# Swapping residues in an antibody Fv modelled against a putative bacterial lipoprotein

The target is a putative periplasmic or secreted lipoprotein from bacteria, or possibly one domain of it.

Target sequence: MPKRYTSRELIKLAEEYGWELVSVKGDHHNFKHQESRFVVTIVHPQKDVPIGRAVNTVKKIKLEVK

Starting Fv, numbered sequentially along each chain: VH: QVQLQESGPGLVKPSETLSLTCTVSGGSIKYSDIYWGWIRQPPGKGLEWIGSINYSGRANYNPSLKSRVTISVDTSKNQFSLKMNSMTAADTAVYYCARETPIYDYYTGYYVSLFFSYWGQGTLVTVSS VL: QSALTQPPSVSGAPGQRVAISCTGSSANIGSISYVHWYQQLPRTAPKLLIYGSKYRPSGVPDRFSGSQSGTSASLVITGLQPEDEADYFCQSYYRGSGIHVFGTGTKVTVL

Backbone model:
């Protein structure tokens, strides 16, 4: 069973992996990392992030999709 | 984590120029949306924004200080700096550097606010003869 | 540009609720989109407490909340703790002039 995430948990994970919040647009929190070409966008607040989006977001945060 | 560290002299003579540098570590000064600011706080008093600069050198200044303040950025050193001319006793304060994160309007795409997301520890600058 | 107005002090016993207002000047009525809040513990640098009027950064307890209506914003601390004794500053950005303005500051005392 894939872990289910809140937006707060995803943000904490991003910060742990060195992602920096670089802008907020509406409820979209945009993060960048020096070693990634991606922008990680986390809609916040969100109590239950859809599993497909959470899995993809976690892979980007952990630098596993480069 | 992003960390900011102020450096420079703690004592400045009246009429001379203050020069401070902020070194950014654990993050990049080159993110184009991010601004870098200087804020000061006289002992026992509130916070006063001095000015801000982005990666490309675009700067904004507090109108009350603009005539004697210059902020610059050195991306090769991951640093930004403050110069303030004509220092007086009224300029004695703790000086902070800080990172600014923008908030954009969803529909227009223009930023409508910025907040100081990370702060340095501060450095006391005393203006005394 | 005038500072944002805050009460100089508020106090409460542990477990109580306190609220801190942040009010813009008449020149800024209707133009302040967001208010941000900072906590400054004694002899330390300010720390981001609330951004975008209502968002808590990681590590800020749920007992801190922010809201905004018109030209006024509020920081609420519920379940007041001794470690909440600090100075609190609001801040906003005036897009037309491109300047930042801090509030006058509020000392929170825990009785």
């Amino acid at each position: 069973m894939p872990k289910r995430y809140t937006s707060r948990e995803l943000i904490k994970l991003a910060e742990e992996y060195g992602w920096e919040l670089v802008s907020v647009k509406g409820d979209h929190h945009n993060f960048k990392h020096q070693e990634s070409r991606f922008v990680v966008t986390i809609v916040h607040p969100q109590k239950d992030v859809p599993i497909g989006r959470a899995v993809n977001t976690v892979k980007k945060i952990k630098l596993e999709v480069k | 984590q992003v960390q900011l560290q102020e450096s420079g002299p703690g004592l400045v003579k009246p009429s001379e120029t203050l020069s401070l540098t902020c070194t950014v570590s654990g993050g990049s000064i080159k993110y184009s949306d991010i601004y870098w600011g200087w804020i000061r706080q006289p002992p026992g008093k509130g916070l006063e924004w001095i000015g801000s600069i982005n990666y490309s050198g675009r700067a904004n200044y507090n109108p009350s200080l603009k005539s004697r303040v210059t902020i610059s950025v050195d991306t090769s050193k991951n640093q930004f700096s403050l110069k303030m001319n004509s220092m007086t006793a009224a300029d004695t304060a703790v000086y902070y550097c800080a990172r600014e994160t923008p908030i954009y309007d969803y529909y227009t795409g223009y930023y409508v606010s910025l907040f100081f997301s990370y702060w340095g520890q501060g450095t006391l600058v005393t203006v005394s003869s | 540009q005038s500072a944002l107005t805050q009460p100089p002090s508020v106090s409460g016993a542990p477990g109580q609720r306190v609220a801190i207002s942040c009010t813009g000047s008449s020149a800024n009525i209707g133009s302040i989109s967001y208010v941000h809040w900072y906590q400054q513990l004694p002899r330390t640098a300010p720390k981001l407490l609330i951004y975008g009027s209502k968002y808590r950064p990681s590590g800020v307890p749920d007992r801190f909340s922010g809201s905004q209506s018109g030209t006024s914003a509020s920081l609420v601390i519920t379940g007041l703790q001794p470690e909440d004794e600090a100075d609190y500053f609001c801040q906003s950005y005036y897009r037309g002039s491109g300047i930042h303005v801090f509030g006058t500051g509020t000392k929170v005392t825990v009785l």

All structures and effects described here are predictions from a structural model, unverified by measurement.

## Step 1: VH P102G

VH Pro102, in CDR-H3, rests against the target's Ser23 and makes a backbone-to-backbone hydrogen bond with its Val24. The P102G mutant should bind far less avidly than the baseline, which is the best design so far and for now the starting Fv.

Glycine keeps the hydrogen bond but loses the packing, and a new bond from VH Thr101 to the target's Leu21 backbone does not compensate. Proline's ring probably both fills space and stiffens the loop.

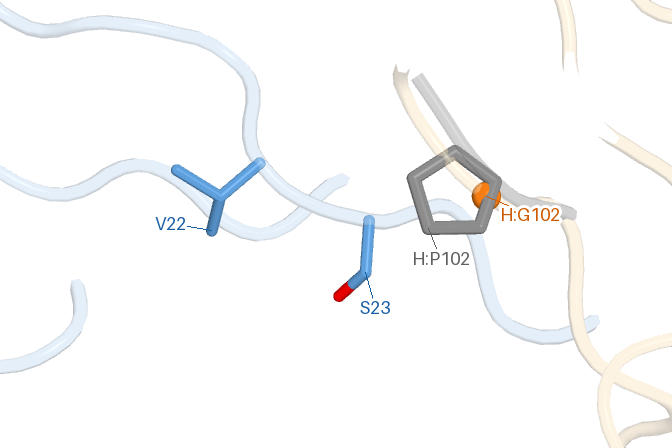
VH P102G near target Val22 and Ser23, with the old side chain gray, the new one orange and the target's residues blue. Each close-up shows one of several predicted models, with close polar atoms joined by dashes; only those that persist from model to model count as bonds in the text.

## Step 2: VH F115H

VH Phe115, also in CDR-H3, only grazes the target's Leu21 and Val24. Here's what F115H does in the model: it lowers affinity sharply.

The Fv no longer settles into a reliable position. A polar ring may suit this hydrophobic spot poorly, or phenylalanine may support the loop from within.

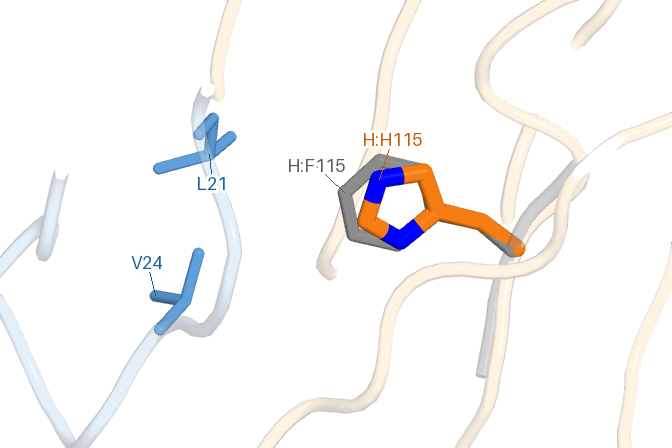
VH F115H beside target Leu21 and Val24.

## Step 3: VL Y51F

VL Tyr51, a framework residue, lies against the target's His29 and hydrogen-bonds to it. The complex bearing Y51F is likely much looser than the baseline's.

Phenylalanine packs against target His29 and Leu21 but cannot make the hydrogen bond, and VH Ser28 loses its packing with target Gln34. The missing hydroxyl is the likeliest cause.

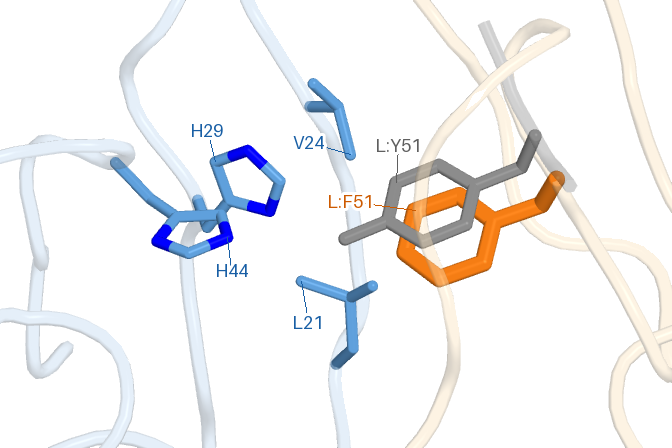
VL Y51F with target Leu21, Val24, His29 and His44.

## Step 4: VH Y104L

VH Tyr104, in CDR-H3, leans on the target's Ser23 and Lys25 while its backbone bonds with that of target Val24. If the binder undergoes Y104L, its complex is predicted to form more readily, and this design becomes the baseline.

Leucine keeps the same contacts, so they do not explain the gain. A more compact hydrophobic side chain may simply sit better along this target strand.

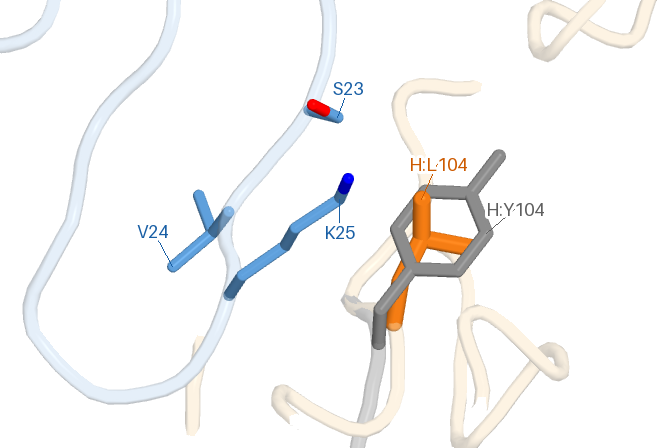
VH Y104L against target Ser23, Val24 and Lys25.

## Step 5: VL Y55N

VL Tyr55, in CDR-L2, packs against the target's His29 and His44. Here Y55N lowers predicted binding.

Asparagine merely brushes target His44 and Pro45. VH Tyr31 gains packing with target Glu20, but VH Leu104 slips off target Ser23 and VL Tyr51 off target Leu21. The small amide probably cannot replace tyrosine's broad face.

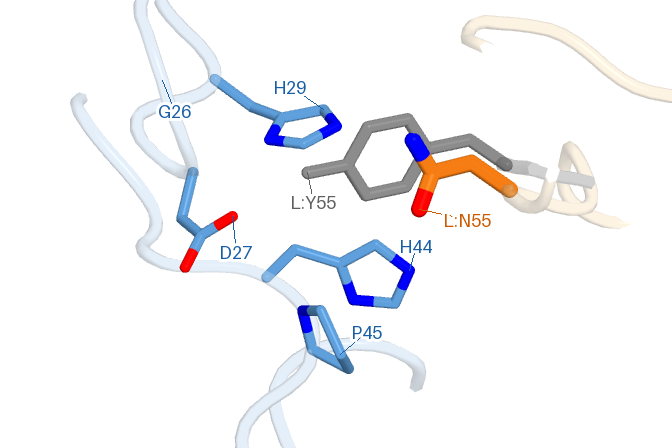
VL Y55N with target Gly26, Asp27, His29, His44 and Pro45.

## Step 6: VH P102L

This swap puts leucine in place of VH Pro102, which contacts the target's Ser23 and Val24. P102L yields a binder expected to grip far less firmly than the baseline.

Leucine preserves both contacts, though VH Tyr106 leaves target His28 and VL Arg56 loses a backbone hydrogen bond with target Arg8. Since packing alone does not rescue the position, proline's constraint on the backbone is probably what matters.

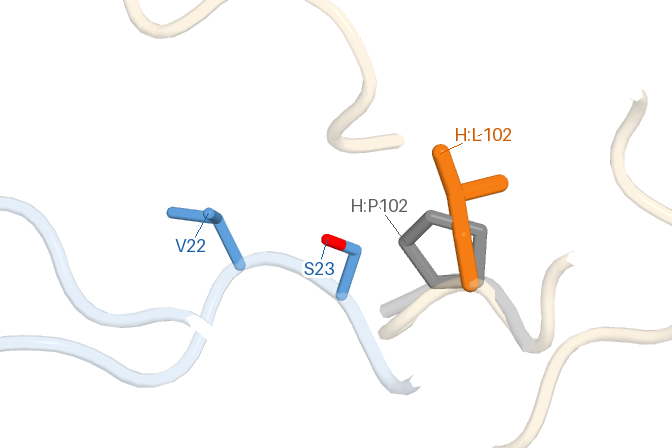
VH P102L near target Val22 and Ser23.

## Step 7: VH Y106P

VH Tyr106, further along CDR-H3, rests on the target's Lys25 and His28. The Y106P mutant should bind about as avidly as the baseline, and it is not adopted.

Proline only skims target Lys25 and Gly26. The tyrosine's contacts may be worth little, or added loop stiffness may offset their loss.

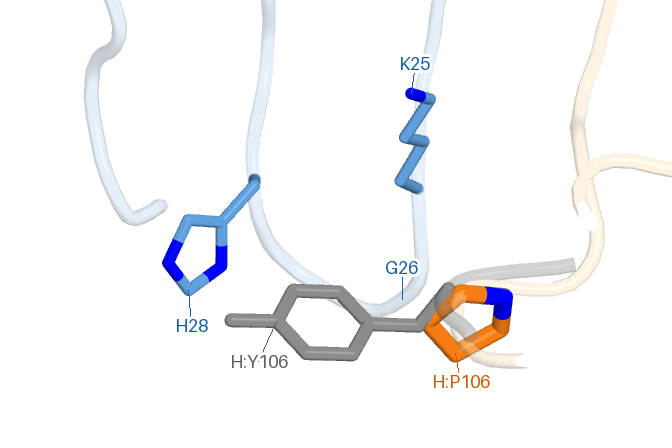
VH Y106P with target Lys25, Gly26 and His28.

## Step 8: VH I103Y

VH Ile103, in CDR-H3, makes only slight contact with the target's Val24. Here's what I103Y is predicted to do: it lowers affinity greatly.

The tyrosine now packs against target Val24, as does VH Phe115, but VH Leu104 loses target Ser23. A bulky ring between two backbone-bonding residues may distort the loop, so added contact need not be an advantage.

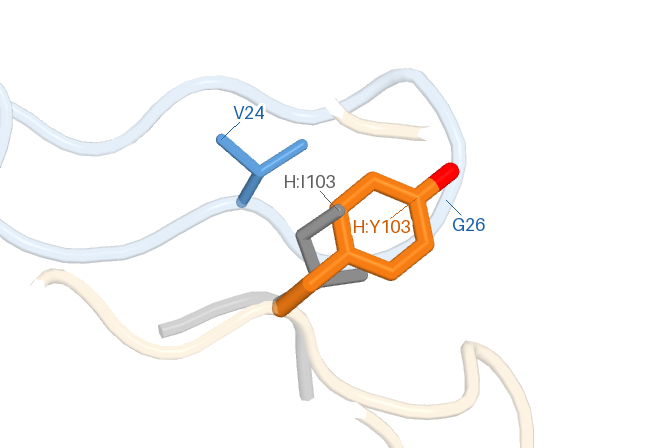
VH I103Y near target Val24 and Gly26.

## Step 9: VL Y51F with VH Leu104 in place

In the current baseline, VL Tyr51 packs against the target's Leu21 and His29 and hydrogen-bonds to the latter. The complex bearing Y51F is likely looser than the baseline's.

Phenylalanine retains the packing without the bond, and VH Leu104 comes off target Ser23. The same direction of change in both backgrounds supports a role for the hydroxyl.

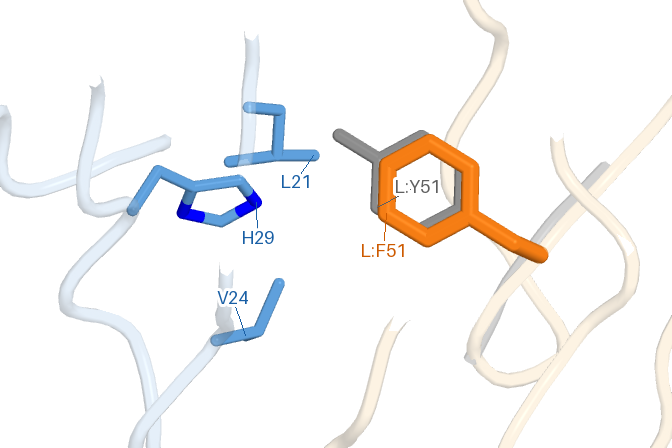
VL Y51F with target Leu21, Val24 and His29.

## Step 10: VH P102Y and VH L104R

VH Pro102 and VH Leu104 both bond with the backbone of the target's Val24, and between them cover its Ser23 and Lys25. If the binder undergoes P102Y and L104R, the complex is expected to form far less readily.

The model finds no dependable arrangement. Losing proline could loosen the loop, and arginine could be repelled by target Lys25, but the effects cannot be separated.

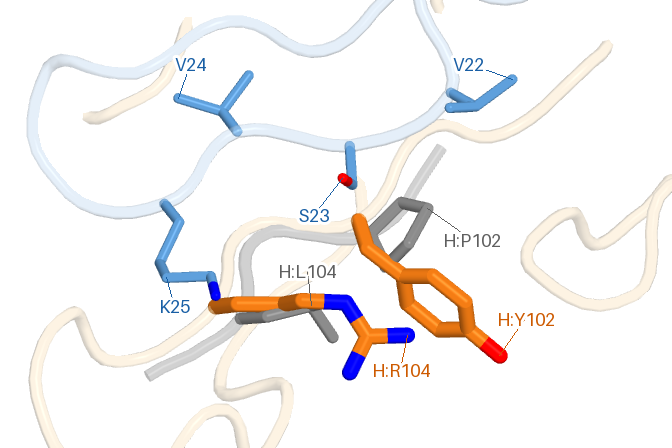
VH L104R and VH P102Y with target Val22, Ser23, Val24 and Lys25.

## Step 11: VH L104V and VL Y55F

VH Leu104 spans the target's Ser23 and Lys25, while VL Tyr55 lies on its His29 and His44. Here L104V with Y55F lowers computed binding.

Valine keeps the backbone bond and target Lys25 but no longer packs on target Ser23. Phenylalanine holds both histidines and adds target Pro45, and other contacts shift in both directions. Valine's shorter reach is a plausible cause, though the lost hydroxyl could also contribute.

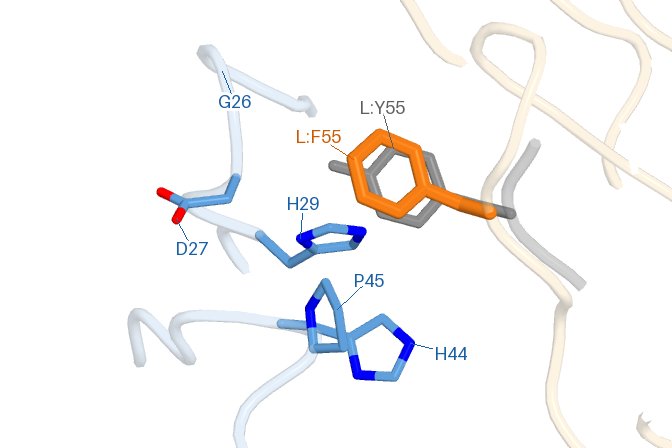
VL Y55F with target Gly26, Asp27, His29, His44 and Pro45.

## Step 12: VH S28R and VL Y55H

In this baseline, VH Ser28 of CDR-H1 lightly touches the target's Glu20 and Gln34, and VL Tyr55 covers its His29 and His44. S28R with Y55H yields a binder predicted to grip much less firmly.

Arginine packs against target Gln34, whereas the new histidine only grazes target Gly26, His29, His44 and Pro45. The smaller ring may fill that site poorly, although neither swap is tested alone.

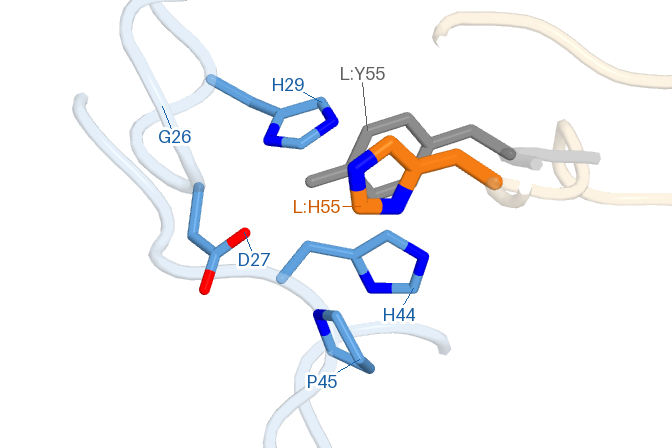
VL Y55H with target Gly26, Asp27, His29, His44 and Pro45.

## Step 13: VH T101M

VH Thr101, in CDR-H3, sits against the target's Leu21 and Val22. The T101M mutant should bind far less avidly than the baseline.

Its placement on the target becomes uncertain. Methionine is hydrophobic like this surface, but it may be too long for a space that holds a short, branched side chain.

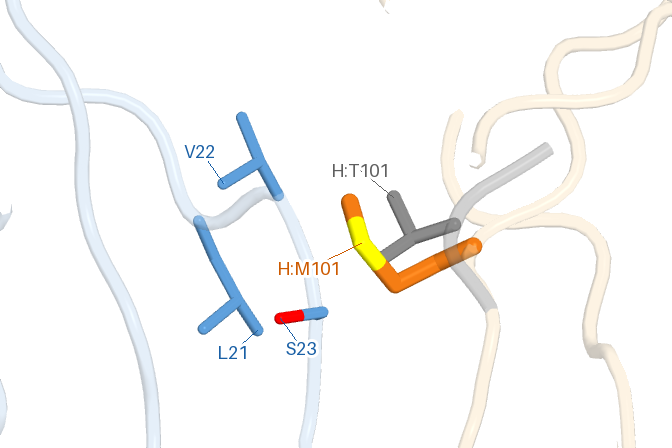
VH T101M beside target Leu21, Val22 and Ser23.

## Step 14: VH D33E

VH Asp33, in CDR-H1, just reaches the target's Val22. Here's what D33E does in the model: it raises affinity, and the swap joins Y104L in the baseline.

Glutamate packs against target Val22 and forms a salt bridge with target Lys32. VH Tyr31 and VH Phe115 also gain contacts, while VL Tyr51 loses target Leu21. The extra methylene probably carries the same negative charge within range of the lysine.

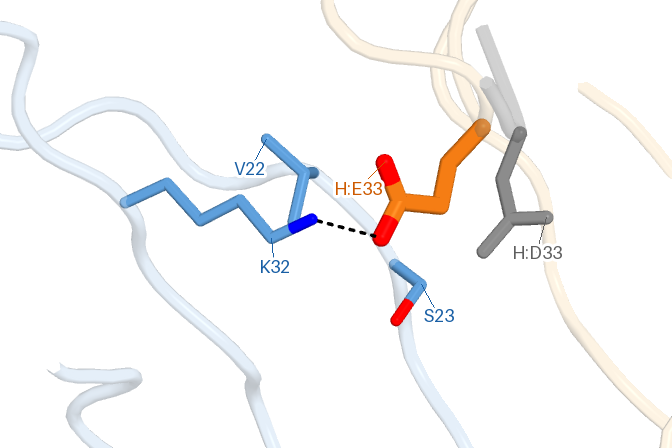
VH D33E with target Val22, Ser23 and Lys32.

## Step 15: VH S28R and VL R56Y

VH Ser28 now has a backbone hydrogen bond with the target's Glu20 and packs on its Gln34. VL Arg56, in CDR-L2, has a backbone bond with the target's Arg8, despite their neighbouring positive charges. The complex bearing S28R and R56Y is likely looser than the baseline's.

VH Arg28 keeps serine's contacts. VL Tyr56 trades the bond for packing on target Arg8, which gains a salt bridge with VL Asp62, while VH Thr101 loses target Val22. The charge pairing looks better, so the lost contacts may outweigh it, but the cause is unclear.

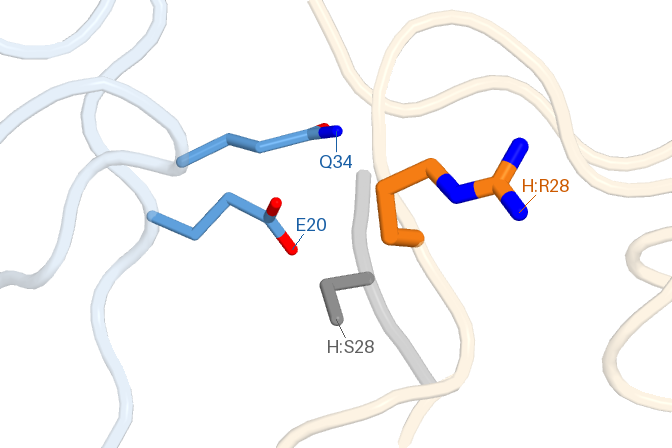
VH S28R with target Glu20 and Gln34.

## Step 16: VH T101V and VH F116M

VH Thr101 rests on the target's Leu21 and Val22, while VH Phe116, also in CDR-H3, has no consistent target contact. If the binder undergoes T101V and F116M, the complex is predicted to form more readily, and both swaps enter the baseline.

Valine extends the packing to target Ser23. VH Phe115 gains target Leu21, and VH Tyr106 loses target Lys25. Valine keeps threonine's shape with a methyl for the hydroxyl, which plausibly suits this hydrophobic patch. VH Met116 makes no steady target contact either but could adjust the loop, so neither swap gets sole credit.

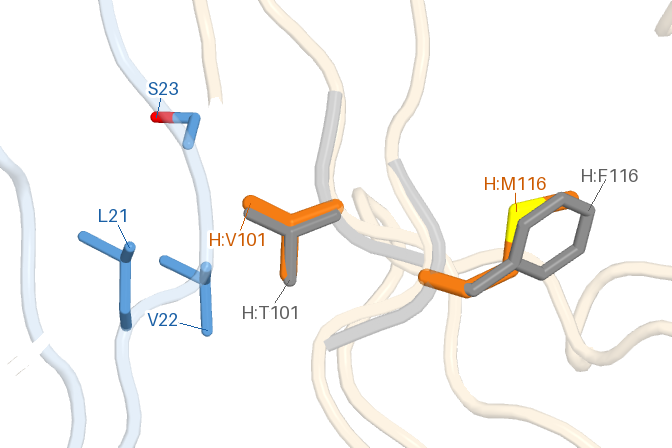
VH T101V and VH F116M with target Leu21, Val22 and Ser23.

## Step 17: VL Y55R

VL Tyr55 still lies against the target's His29 and His44. Here Y55R lowers predicted binding.

Arginine leaves both histidines for a salt bridge with target Asp27 and packing on target Pro45. VH Tyr106 regains target Lys25, while VH Val101 loses target Val22. A charge pair on a target loop apparently does not repay the lost aromatic packing.

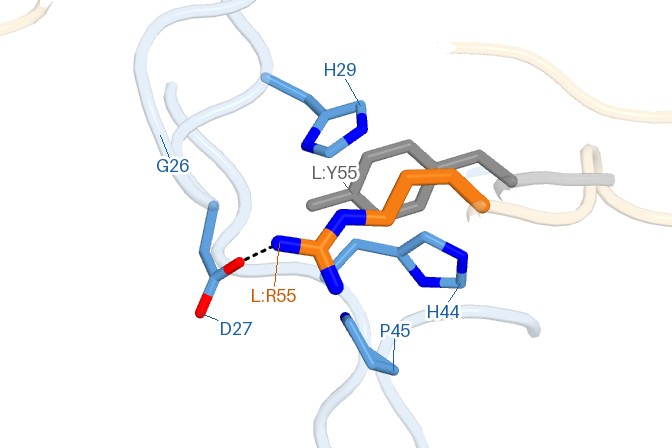
VL Y55R with target Gly26, Asp27, His29, His44 and Pro45.

## Step 18: VH G27A and VH L104I

VH Gly27, in CDR-H1, brushes the target's Glu20 and Gln34, and VH Leu104 lies along its Ser23, Val24 and Lys25. G27A with L104I yields a binder expected to grip about as firmly as the baseline, which stays unchanged.

Both new residues reproduce the old contacts. Isoleucine, unlike valine, still packs on target Ser23, suggesting that either leucine-sized side chain can serve.

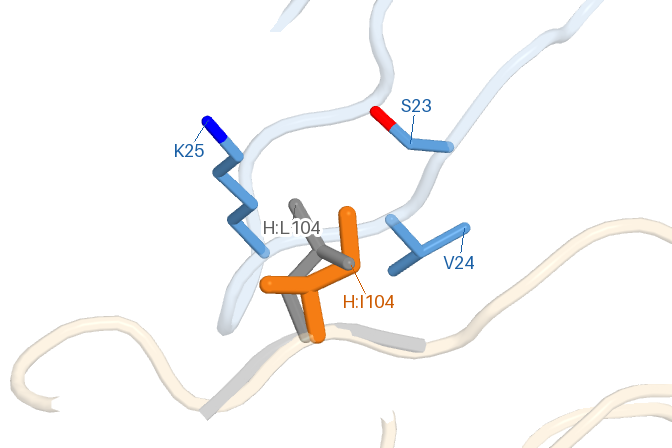
VH L104I against target Ser23, Val24 and Lys25.

## The resulting Fv

The best design is the one from step 16, carrying VH D33E, T101V, Y104L and F116M with VL unchanged. It is predicted to bind far better than the starting Fv, and its interface is modelled with confidence.

Final sequence: VH: QVQLQESGPGLVKPSETLSLTCTVSGGSIKYSEIYWGWIRQPPGKGLEWIGSINYSGRANYNPSLKSRVTISVDTSKNQFSLKMNSMTAADTAVYYCAREVPILDYYTGYYVSLFMSYWGQGTLVTVSS VL: QSALTQPPSVSGAPGQRVAISCTGSSANIGSISYVHWYQQLPRTAPKLLIYGSKYRPSGVPDRFSGSQSGTSASLVITGLQPEDEADYFCQSYYRGSGIHVFGTGTKVTVL

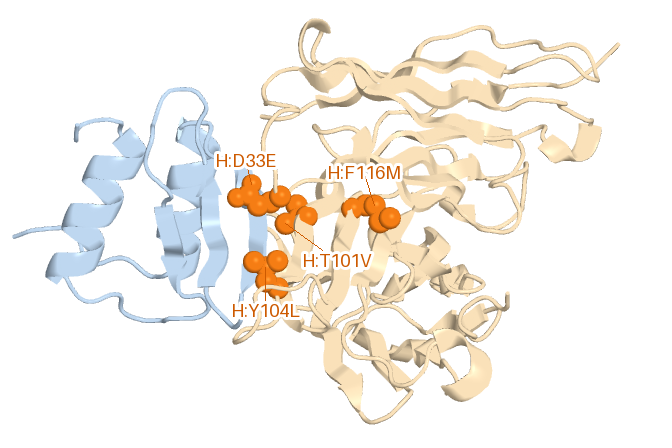
The whole final complex, with the target pale blue, the binder pale orange and side chains that differ from the start as orange spheres.

## What this target wants from a binder

The predictions favor a CDR-H3 fitted closely to the target's strand from Glu20 to Lys25. VH Pro102 and VH Leu104 supply backbone hydrogen bonds to target Val24, with proline preferred at the first position and leucine, or probably isoleucine, at the second. Short, branched side chains suit VH 101, with valine accompanying VH Met116 in the best design. VH Ile103 and VH Phe115 are worth keeping, while VH 106 tolerates proline.

Around this core, the model favors a glutamate at VH 33, long enough to reach target Lys32. VH Arg99 pairs with target Glu20 and VL Ser58 bonds with target Glu15 in the best design, though neither is varied. Tyrosine is preferred at VL 51, apparently for its hydrogen bond to target His29, and at VL 55, where it covers target His29 and His44.

The predictions argue against replacing VH Pro102, adding bulk at VH 101 or 103, putting a polar ring at VH 115, or trading the aromatic packing of VL Tyr55 for a small amide or a salt bridge.